Student: The target is an iron-binding ferritin-like antioxidant protein from Firehammervirus: MDNLKQLSATCMQIFIKLNGMHYLAKGNQFHRLHEITQEYYEFFQESFDTFNERLVQLNLTPCVNIQEIHDLKNPYILDLQATKLDLDTIASTLINDFKLVDNSVAVLIQEAIKIEDTVTEDILRTFRIRLQKYIWMLESMQS

The starting design is an antibody Fv: VH: QVQLQESGPGLVKPSETLSLTCTVSGFSISNSYLHWVRQAPGKGLEWLGVIFFGGETHYNTPFTSRLTISVDTSKNQFSLKLSSVTAADTAVYYCARYDSSQNFHWGQGTLVTVSS VL: EIVLTQSPDFQSVTPKEKVTITCRASQSVLSNLHWYQQKPDQSPKLLIKHVSQLLSGIPSRFSGSGSGTDFTLTINSLEAEDAATYYCQQIQTLPETFGQGTKLEIK

Structure prediction before any mutation:
């Protein structure tokens, strides 16, 4: 379940990125961005807890070391670097990042199925429900 | 259907700059991770670097001082510049697109020969 | 940098036999390991993504397995058209890296 640990690390990575967006967003949509980025970073914080607790339940080590989080994070999910954090930039960035996570969770679900770990499978499917709702909401903001 | 097509000079003189362009059709490059990979004749694949949407680049260590990857979203193109070339840089150069659906799409490749 | 070592470098095989190609990573790449087929004068063709996910249009005789550091590409009943060079690729860590390649020929 090395991939579950990476997912935990990625949740903390995205939590920090969403916090940055929460503080640094600019433009006439700031209030909306401030609210949705908070909703989203709370989800990723909750998910980090959920995945780390599952690792401990499986007698595995949780992802709680800062260097380990940095080493395991998804390399295609960049740190916040925007000088232009308007709605369009934030939405397109988050859509890309969330789709990467969603597709990596799909792979992890197949791993859980293979070893008959139905509890991890359920946890991952529940995470995908919220994540896919957020992707849909973000895509709807751009159209 | 995503299509990528490399273009540029097939012959480059030593010490000059190799310059290639990749034109992407069927998809906007604004949401893509855009790679260059090369293959010397009779050799394996060598990853050169990637440019992320938003402009950040990551280069393979041997190329950090010589390689520039850039994007032109208005033309749906991205490019490679490799400075100070030698015969060792003779290769087929491929552009490739990776996206959040975790798919790689490759161009056809273009041979670049470095020769006097 | 993560080094990928394939085995064997070269194999001459009889049609309809089972072929196994291995890829070993110098450190864990989790499940972020892809397999490519490259025929002469062609670009690499993605066969399998994330260890075991066959791309659409790839024959079911191809399969992949493994995790972490040890990975296998299997061709269950080799066909003449499968003569090619096969590469593994890791995308867990930048710089991305490829194995050195395994060339399959038909006897």
């Amino acid at each position: 379940m090395d991939n579950l640990k990476q997912l935990s690390a990625t949740c903390m990575q995205i939590f920090i990125k969403l916090n940055g967006m929460h503080y640094l967003a600019k433009g006439n949509q700031f209030h909306r961005l401030h609210e949705i980025t908070q909703e989203y970073y709370e989800f990723f914080q909750e998910s980090f807890d959920t995945f780390n607790e599952r690792l401990v339940q499986l007698n595995l080590t949780p992802c709680v070391n800062i260097q380990e989080i940095h080493d395991l994070k998804n390399p295609y999910i960049l740190d916040l670097q925007a000088t232009k954090l308007d709605l369009d930039t934030i939405a397109s960035t988050l859509i890309n990042d969330f789709k990467l996570v969603d597709n990596s969770v799909a792979v992890l679900i197949q791993e859980a199925i293979k070893i008959e770990d139905t509890v991890t499978e359920d946890i991952l499917r529940t995470f995908r429900i919220r994540l896919q709702k957020y992707i849909w909401m973000l895509e709807s903001m751009q159209s | 259907q995503v299509q990528l097509q490399e273009s540029g000079p097939g012959l480059v003189k030593p010490s000059e700059t190799l310059s290639l362009t990749c034109t992407v059709s069927g998809f906007s490059i604004s949401n893509s991770y855009l790679h260059w990979v090369r293959q010397a004749p009779g050799k394996g694949l060598e990853w050169l670097g990637v440019i992320f949407f938003g402009g950040e680049t990551h280069y393979n260590t041997p190329f950090t001082s010589r390689l520039t990857i850039s994007v032109d979203t208005s033309k749906n193109q991205f490019s490679l510049k490799l400075s100070s070339v030698t015969a060792a840089d003779t290769a087929v150069y491929y552009c490739a697109r990776y996206d959040s659906s975790q798919n790689f799409h490759w161009g056809q490749g273009t041979l670049v020969t470095v020769s006097s | 940098e993560i080094v990928l070592t394939q085995s064997p470098d070269f194999q001459s095989v009889t049609p309809k036999e089972k072929v196994t190609i291995t890829c070993r990573a110098s450190q864990s790449v989790l499940s972020n390991l892809h397999w490519y087929q490259q025929k002469p004068d062609q670009s690499p063709k993605l066969l399998i993504k994330h260890v075991s996910q066959l791309l659409s249009g790839i024959p079911s005789r191809f399969s992949g397995s493994g995790s972490g550091t040890d990975f296998t590409l299997t061709i269950n009943s080799l066909e003449a058209e499968d003569a090619a060079t096969y590469y593994c690729q890791q995308i867990q860590t930048l710089p991305e890296t490829f194995g050195q390649g395994t060339k399959l020929e038909i006897k």

How does it sit on the target?

Tutor: All structures and binding effects here are computed, not measured. Numbering is sequential along each chain, with HC and LC marking the antibody's heavy and light chains.

The site spans helices and a loop. Target loop residue Y76 meets HC Y33, H35, F52 and Y98, plus LC I91 and E96. Nearby, LC L94 rests on target P75, and HC E56 on target L78 and Q81. Along the helices, HC F53, S100 and Q102 and LC H50 and Q53 touch the target between N96 and V107, while LC L30, S31 and Q92 reach target D2, N3 and Q6.

Student: How would the mutation HC F52->I change the interaction with the target?

Tutor: It is predicted to weaken it greatly. HC F52, in CDR-H2, lies against target Y76 and L78, and with isoleucine no reliable pose emerges. A branched side chain may be a poor substitute for a flat ring there. The starting design stays.

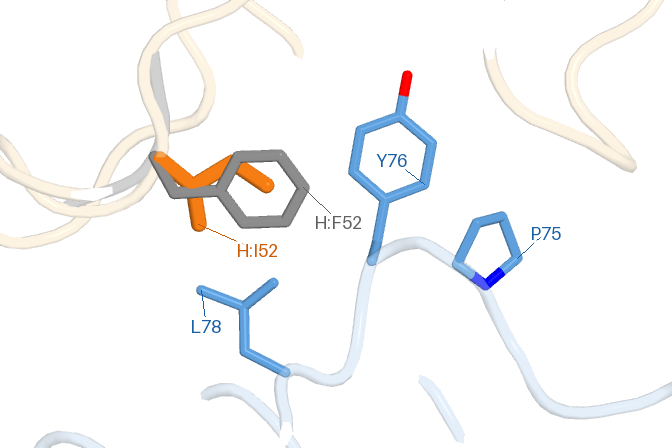
HC F52->I is overlaid on the earlier pose, with the old side chain gray, the new one orange, and target P75, Y76 and L78 blue. These views use one predicted model apiece and draw its polar contacts as dashes; the text goes by what most predictions agree on, which may be fewer bonds.

Student: True or false: the candidate with HC Y98->F and HC Q102->S would outperform the starting design.

Tutor: True, it is predicted to bind better, and both CDR-H3 mutations carry forward. HC F98 keeps a ring against target Y76 without the hydroxyl. HC S102 forms a hydrogen bond to target N103, which the longer glutamine only leaned on. LC H50 also gains a bond to N103, while HC S100 loses its backbone bond there and HC Y33 leaves target L100. Neither mutation can take the credit alone.

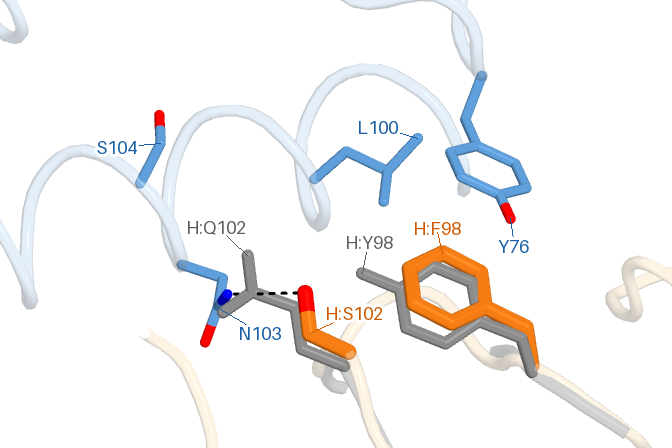
HC Y98->F and HC Q102->S appear with target Y76, L100, N103 and S104.

Student: What would you expect HC F52->M with LC I91->N to do to binding, if anything?

Tutor: Weaken it severely, by the prediction, so neither is kept. HC F52 presses on target Y76 and L78, whereas LC I91, in CDR-L3, only grazes target P75 and Y76. This candidate cannot be placed with confidence. That fits a need for the ring at HC 52, though the polar asparagine may contribute.

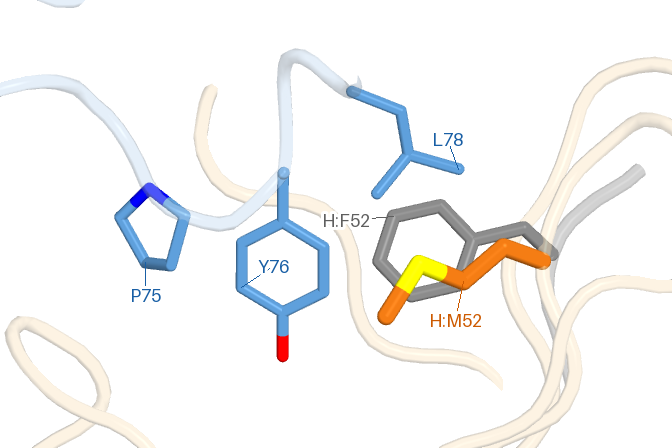
HC F52->M is laid onto the earlier pose beside target P75, Y76 and L78.

Student: What's the binding verdict on LC L94->F?

Tutor: Favorable: stronger predicted binding, making this the best design so far. In CDR-L3, leucine touches target P75, while phenylalanine reaches both P75 and Y76. Aromatic rings sit well against proline and tyrosine, which probably outweighs a hydrogen bond lost between HC E56 and target Q81.

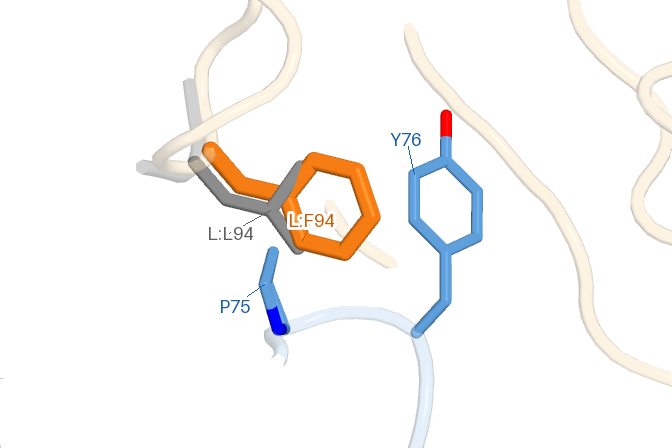
LC L94->F is shown with target P75 and Y76.

Student: How would HC E56->D with LC E96->P change the interaction?

Tutor: They would weaken it sharply in the model, and both are dropped. HC E56, in CDR-H2, lies along target L78 and Q81, and LC E96, in CDR-L3, hydrogen-bonds to target Y76. The candidate has no dependable pose. Aspartate shortens the reach, while proline removes the bonding group and constrains the backbone; either could be responsible.

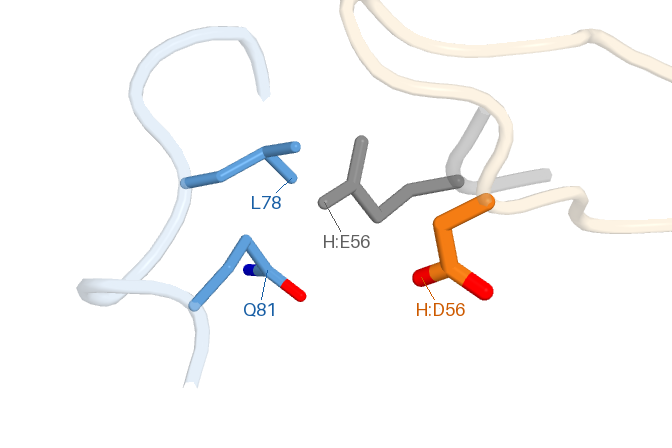
HC E56->D is superimposed on the earlier pose near target L78 and Q81.

Student: True or false: HC Y33->H would outperform the best design so far.

Tutor: False, it is predicted to underperform, so tyrosine stays. HC Y33, in CDR-H1, sits against target Y76, but histidine only brushes target Y76 and N96. Its smaller, more polar ring probably covers that surface less well.

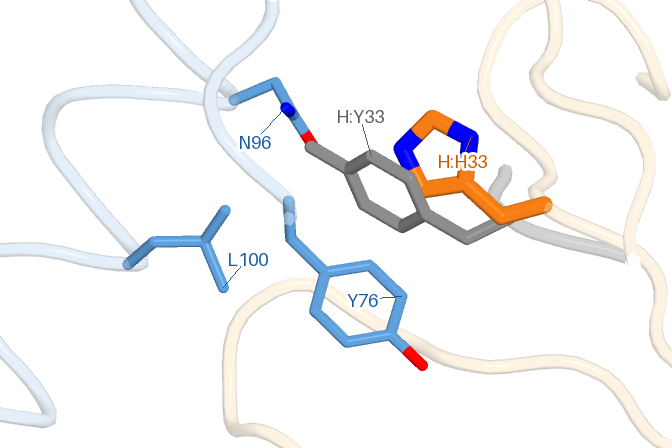
HC Y33->H appears with target Y76, N96 and L100.

Student: What would you expect from LC F94->L with LC E96->A?

Tutor: Much weaker predicted binding, so neither is adopted. LC F94 contacts target P75 and Y76, and LC E96 bonds to Y76; afterward, no trustworthy pose remains. The earlier design with LC L94 has a pose and differs from this candidate only at LC 96. That implicates the loss of glutamate, plausibly through its hydrogen bond.

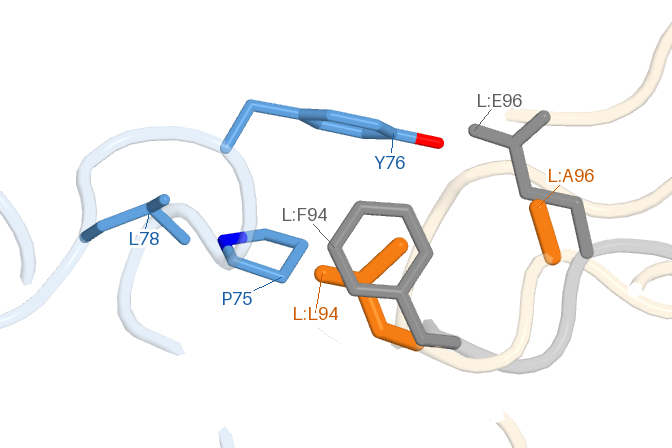
LC F94->L and LC E96->A are shown with target P75, Y76 and L78.

Student: What's the verdict on LC L55->A?

Tutor: Indifferent: no real change in predicted binding. Neither residue at this CDR-L2 position keeps steady contact with the target, so trimming it presumably costs little. The best design so far keeps leucine.

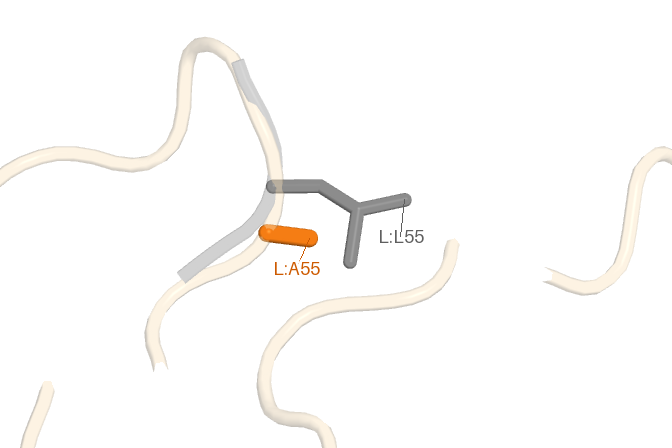
LC L55->A is shown with no target residue close enough to draw.

Student: How would HC N31->Q with HC F104->K change the interaction?

Tutor: They are predicted to weaken it and are left behind. HC N31, in CDR-H1, skims target N96, and HC F104, in CDR-H3, skims target Y76. The candidate takes a different pose, with glutamine against target L72 and lysine making no lasting contact. Putting a charge in place of a ring might disturb the antibody's own packing, but the two effects cannot be separated.

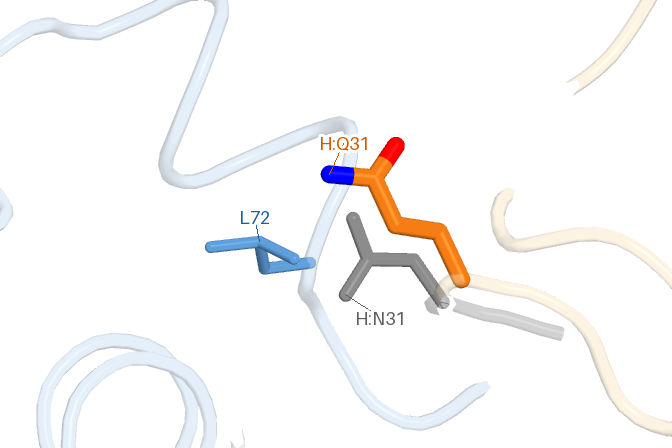
HC N31->Q appears beside target L72, with the old binder laid onto the new pose.

Student: True or false: HC F98->L would beat the best design so far.

Tutor: False, its computed binding is far weaker, so phenylalanine remains. Leucine still contacts target Y76, but HC H35 stops packing against that residue. A ring at HC 98 may help organize the pocket, though the contacts hardly explain so large a drop.

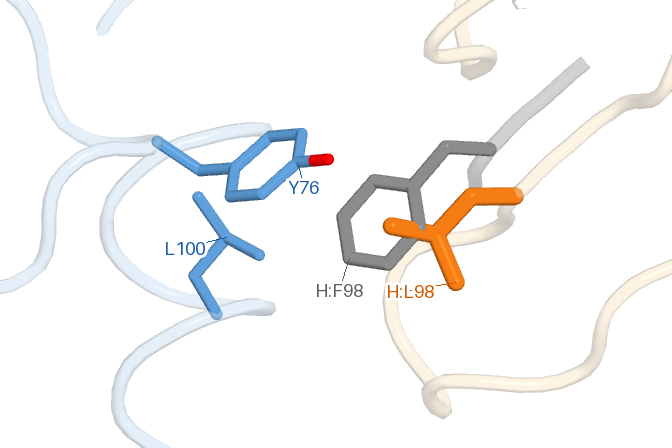
HC F98->L is shown with target Y76 and L100.

Student: What should LC S31->N with LC F94->L do to binding?

Tutor: The prediction is weaker binding, so both are set aside. LC S31, in CDR-L1, hydrogen-bonds to target N3 and E111; asparagine keeps the E111 bond but merely rests against N3. Leucine at LC 94 retains target P75 and loses Y76. Elsewhere, HC F53 gains contact with target T93 and N96, and HC E56 bonds to target Q81. The return to leucine could explain the decline by itself, leaving asparagine's effect uncertain.

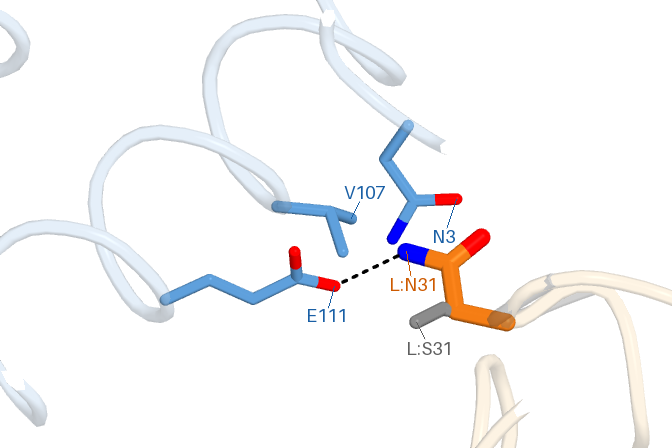
LC S31->N appears with target N3, V107 and E111.

Student: What's the binding verdict on HC E56->L?

Tutor: Unfavorable: far weaker modelled binding, so glutamate stays. The pose shifts, taking this position from target L78 and Q81 to N103 and V107, and LC S31 loses its bond to target E111. A long side chain with a polar tip may suit the mixed leucine and glutamine surface better than a purely hydrophobic one.

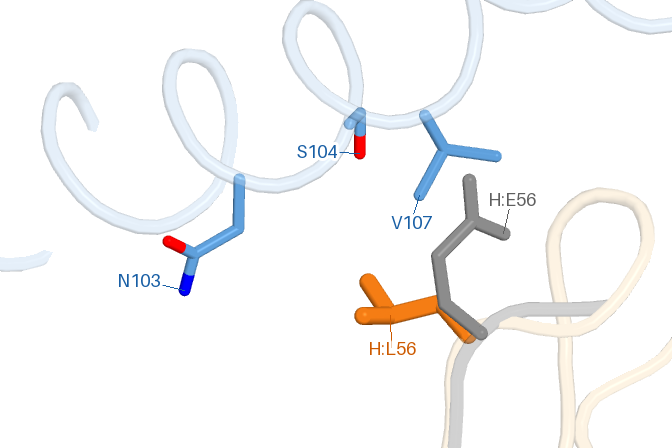
HC E56->L is shown near target N103, S104 and V107, with the old binder overlaid on the new pose.

Student: How would HC N31->D with HC F98->S change the interaction?

Tutor: They are expected to weaken it, and neither is kept. Aspartate, like asparagine, only grazes target N96. Serine scarcely reaches target Y76, HC H35 loses both its packing and its bond there, and HC S102 loses its bond to target N103. The missing ring is a plausible cause, though not isolated. The contacts don't explain why this pair costs less than HC F98->L.

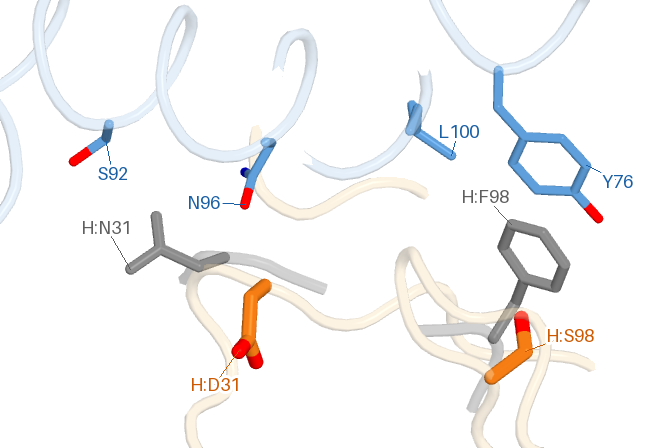
HC N31->D and HC F98->S appear with target Y76, S92, N96 and L100.

Student: True or false: HC F104->M would outperform the best design so far.

Tutor: False, it is predicted to bind more weakly, so phenylalanine is retained. Its light touch on target Y76 gives way to no consistent contact. The ring may support neighboring antibody residues, but the target contacts alone say little.

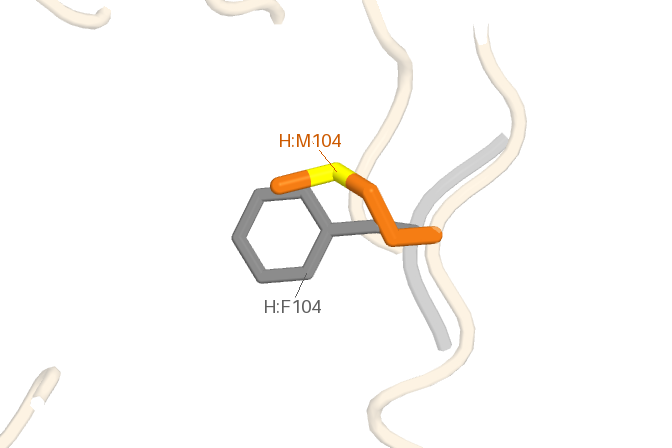
HC F104->M is shown with the old binder laid onto the new pose and no target residue near enough to draw.

Student: Which design is best overall?

Tutor: The one carrying HC Y98->F, HC Q102->S and LC L94->F. It is predicted to bind far better than the start, with moderate confidence in the interface. Its sequence is: VH: QVQLQESGPGLVKPSETLSLTCTVSGFSISNSYLHWVRQAPGKGLEWLGVIFFGGETHYNTPFTSRLTISVDTSKNQFSLKLSSVTAADTAVYYCARFDSSSNFHWGQGTLVTVSS VL: EIVLTQSPDFQSVTPKEKVTITCRASQSVLSNLHWYQQKPDQSPKLLIKHVSQLLSGIPSRFSGSGSGTDFTLTINSLEAEDAATYYCQQIQTFPETFGQGTKLEIK

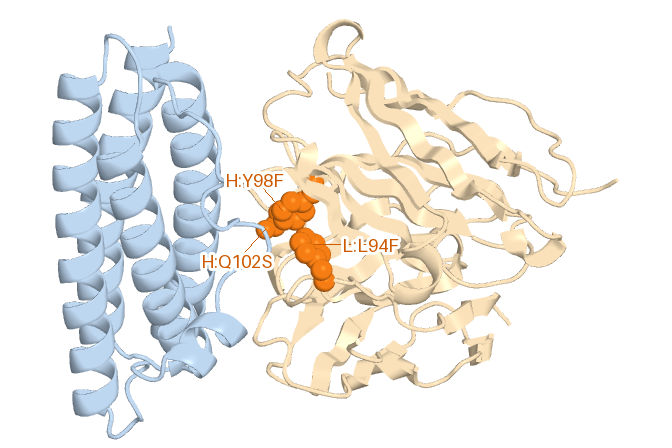
The whole final complex shows the target in pale blue, the binder in pale orange, and side chains that differ from the start as orange spheres.

Student: What does this target want from a binder?

Tutor: The predictions favor surrounding target Y76 and its loop with aromatic rings at HC Y33, F52 and F98 and LC F94, with hydrogen bonds from HC H35 and LC E96. They also favor glutamate at HC 56, beside target L78 and Q81, and phenylalanine at HC 104 despite its faint contact.

On the helices, the favored design uses polar partners: HC S102 and LC H50 for target N103, LC S31 for target N3 and E111, and LC N32 and Q92 for target Q6, although their separate contributions are unresolved. LC 55 tolerates alanine. The predictions argue against replacing the rings around target Y76 with smaller or nonaromatic side chains, removing the glutamate at LC 96, or putting leucine at HC 56.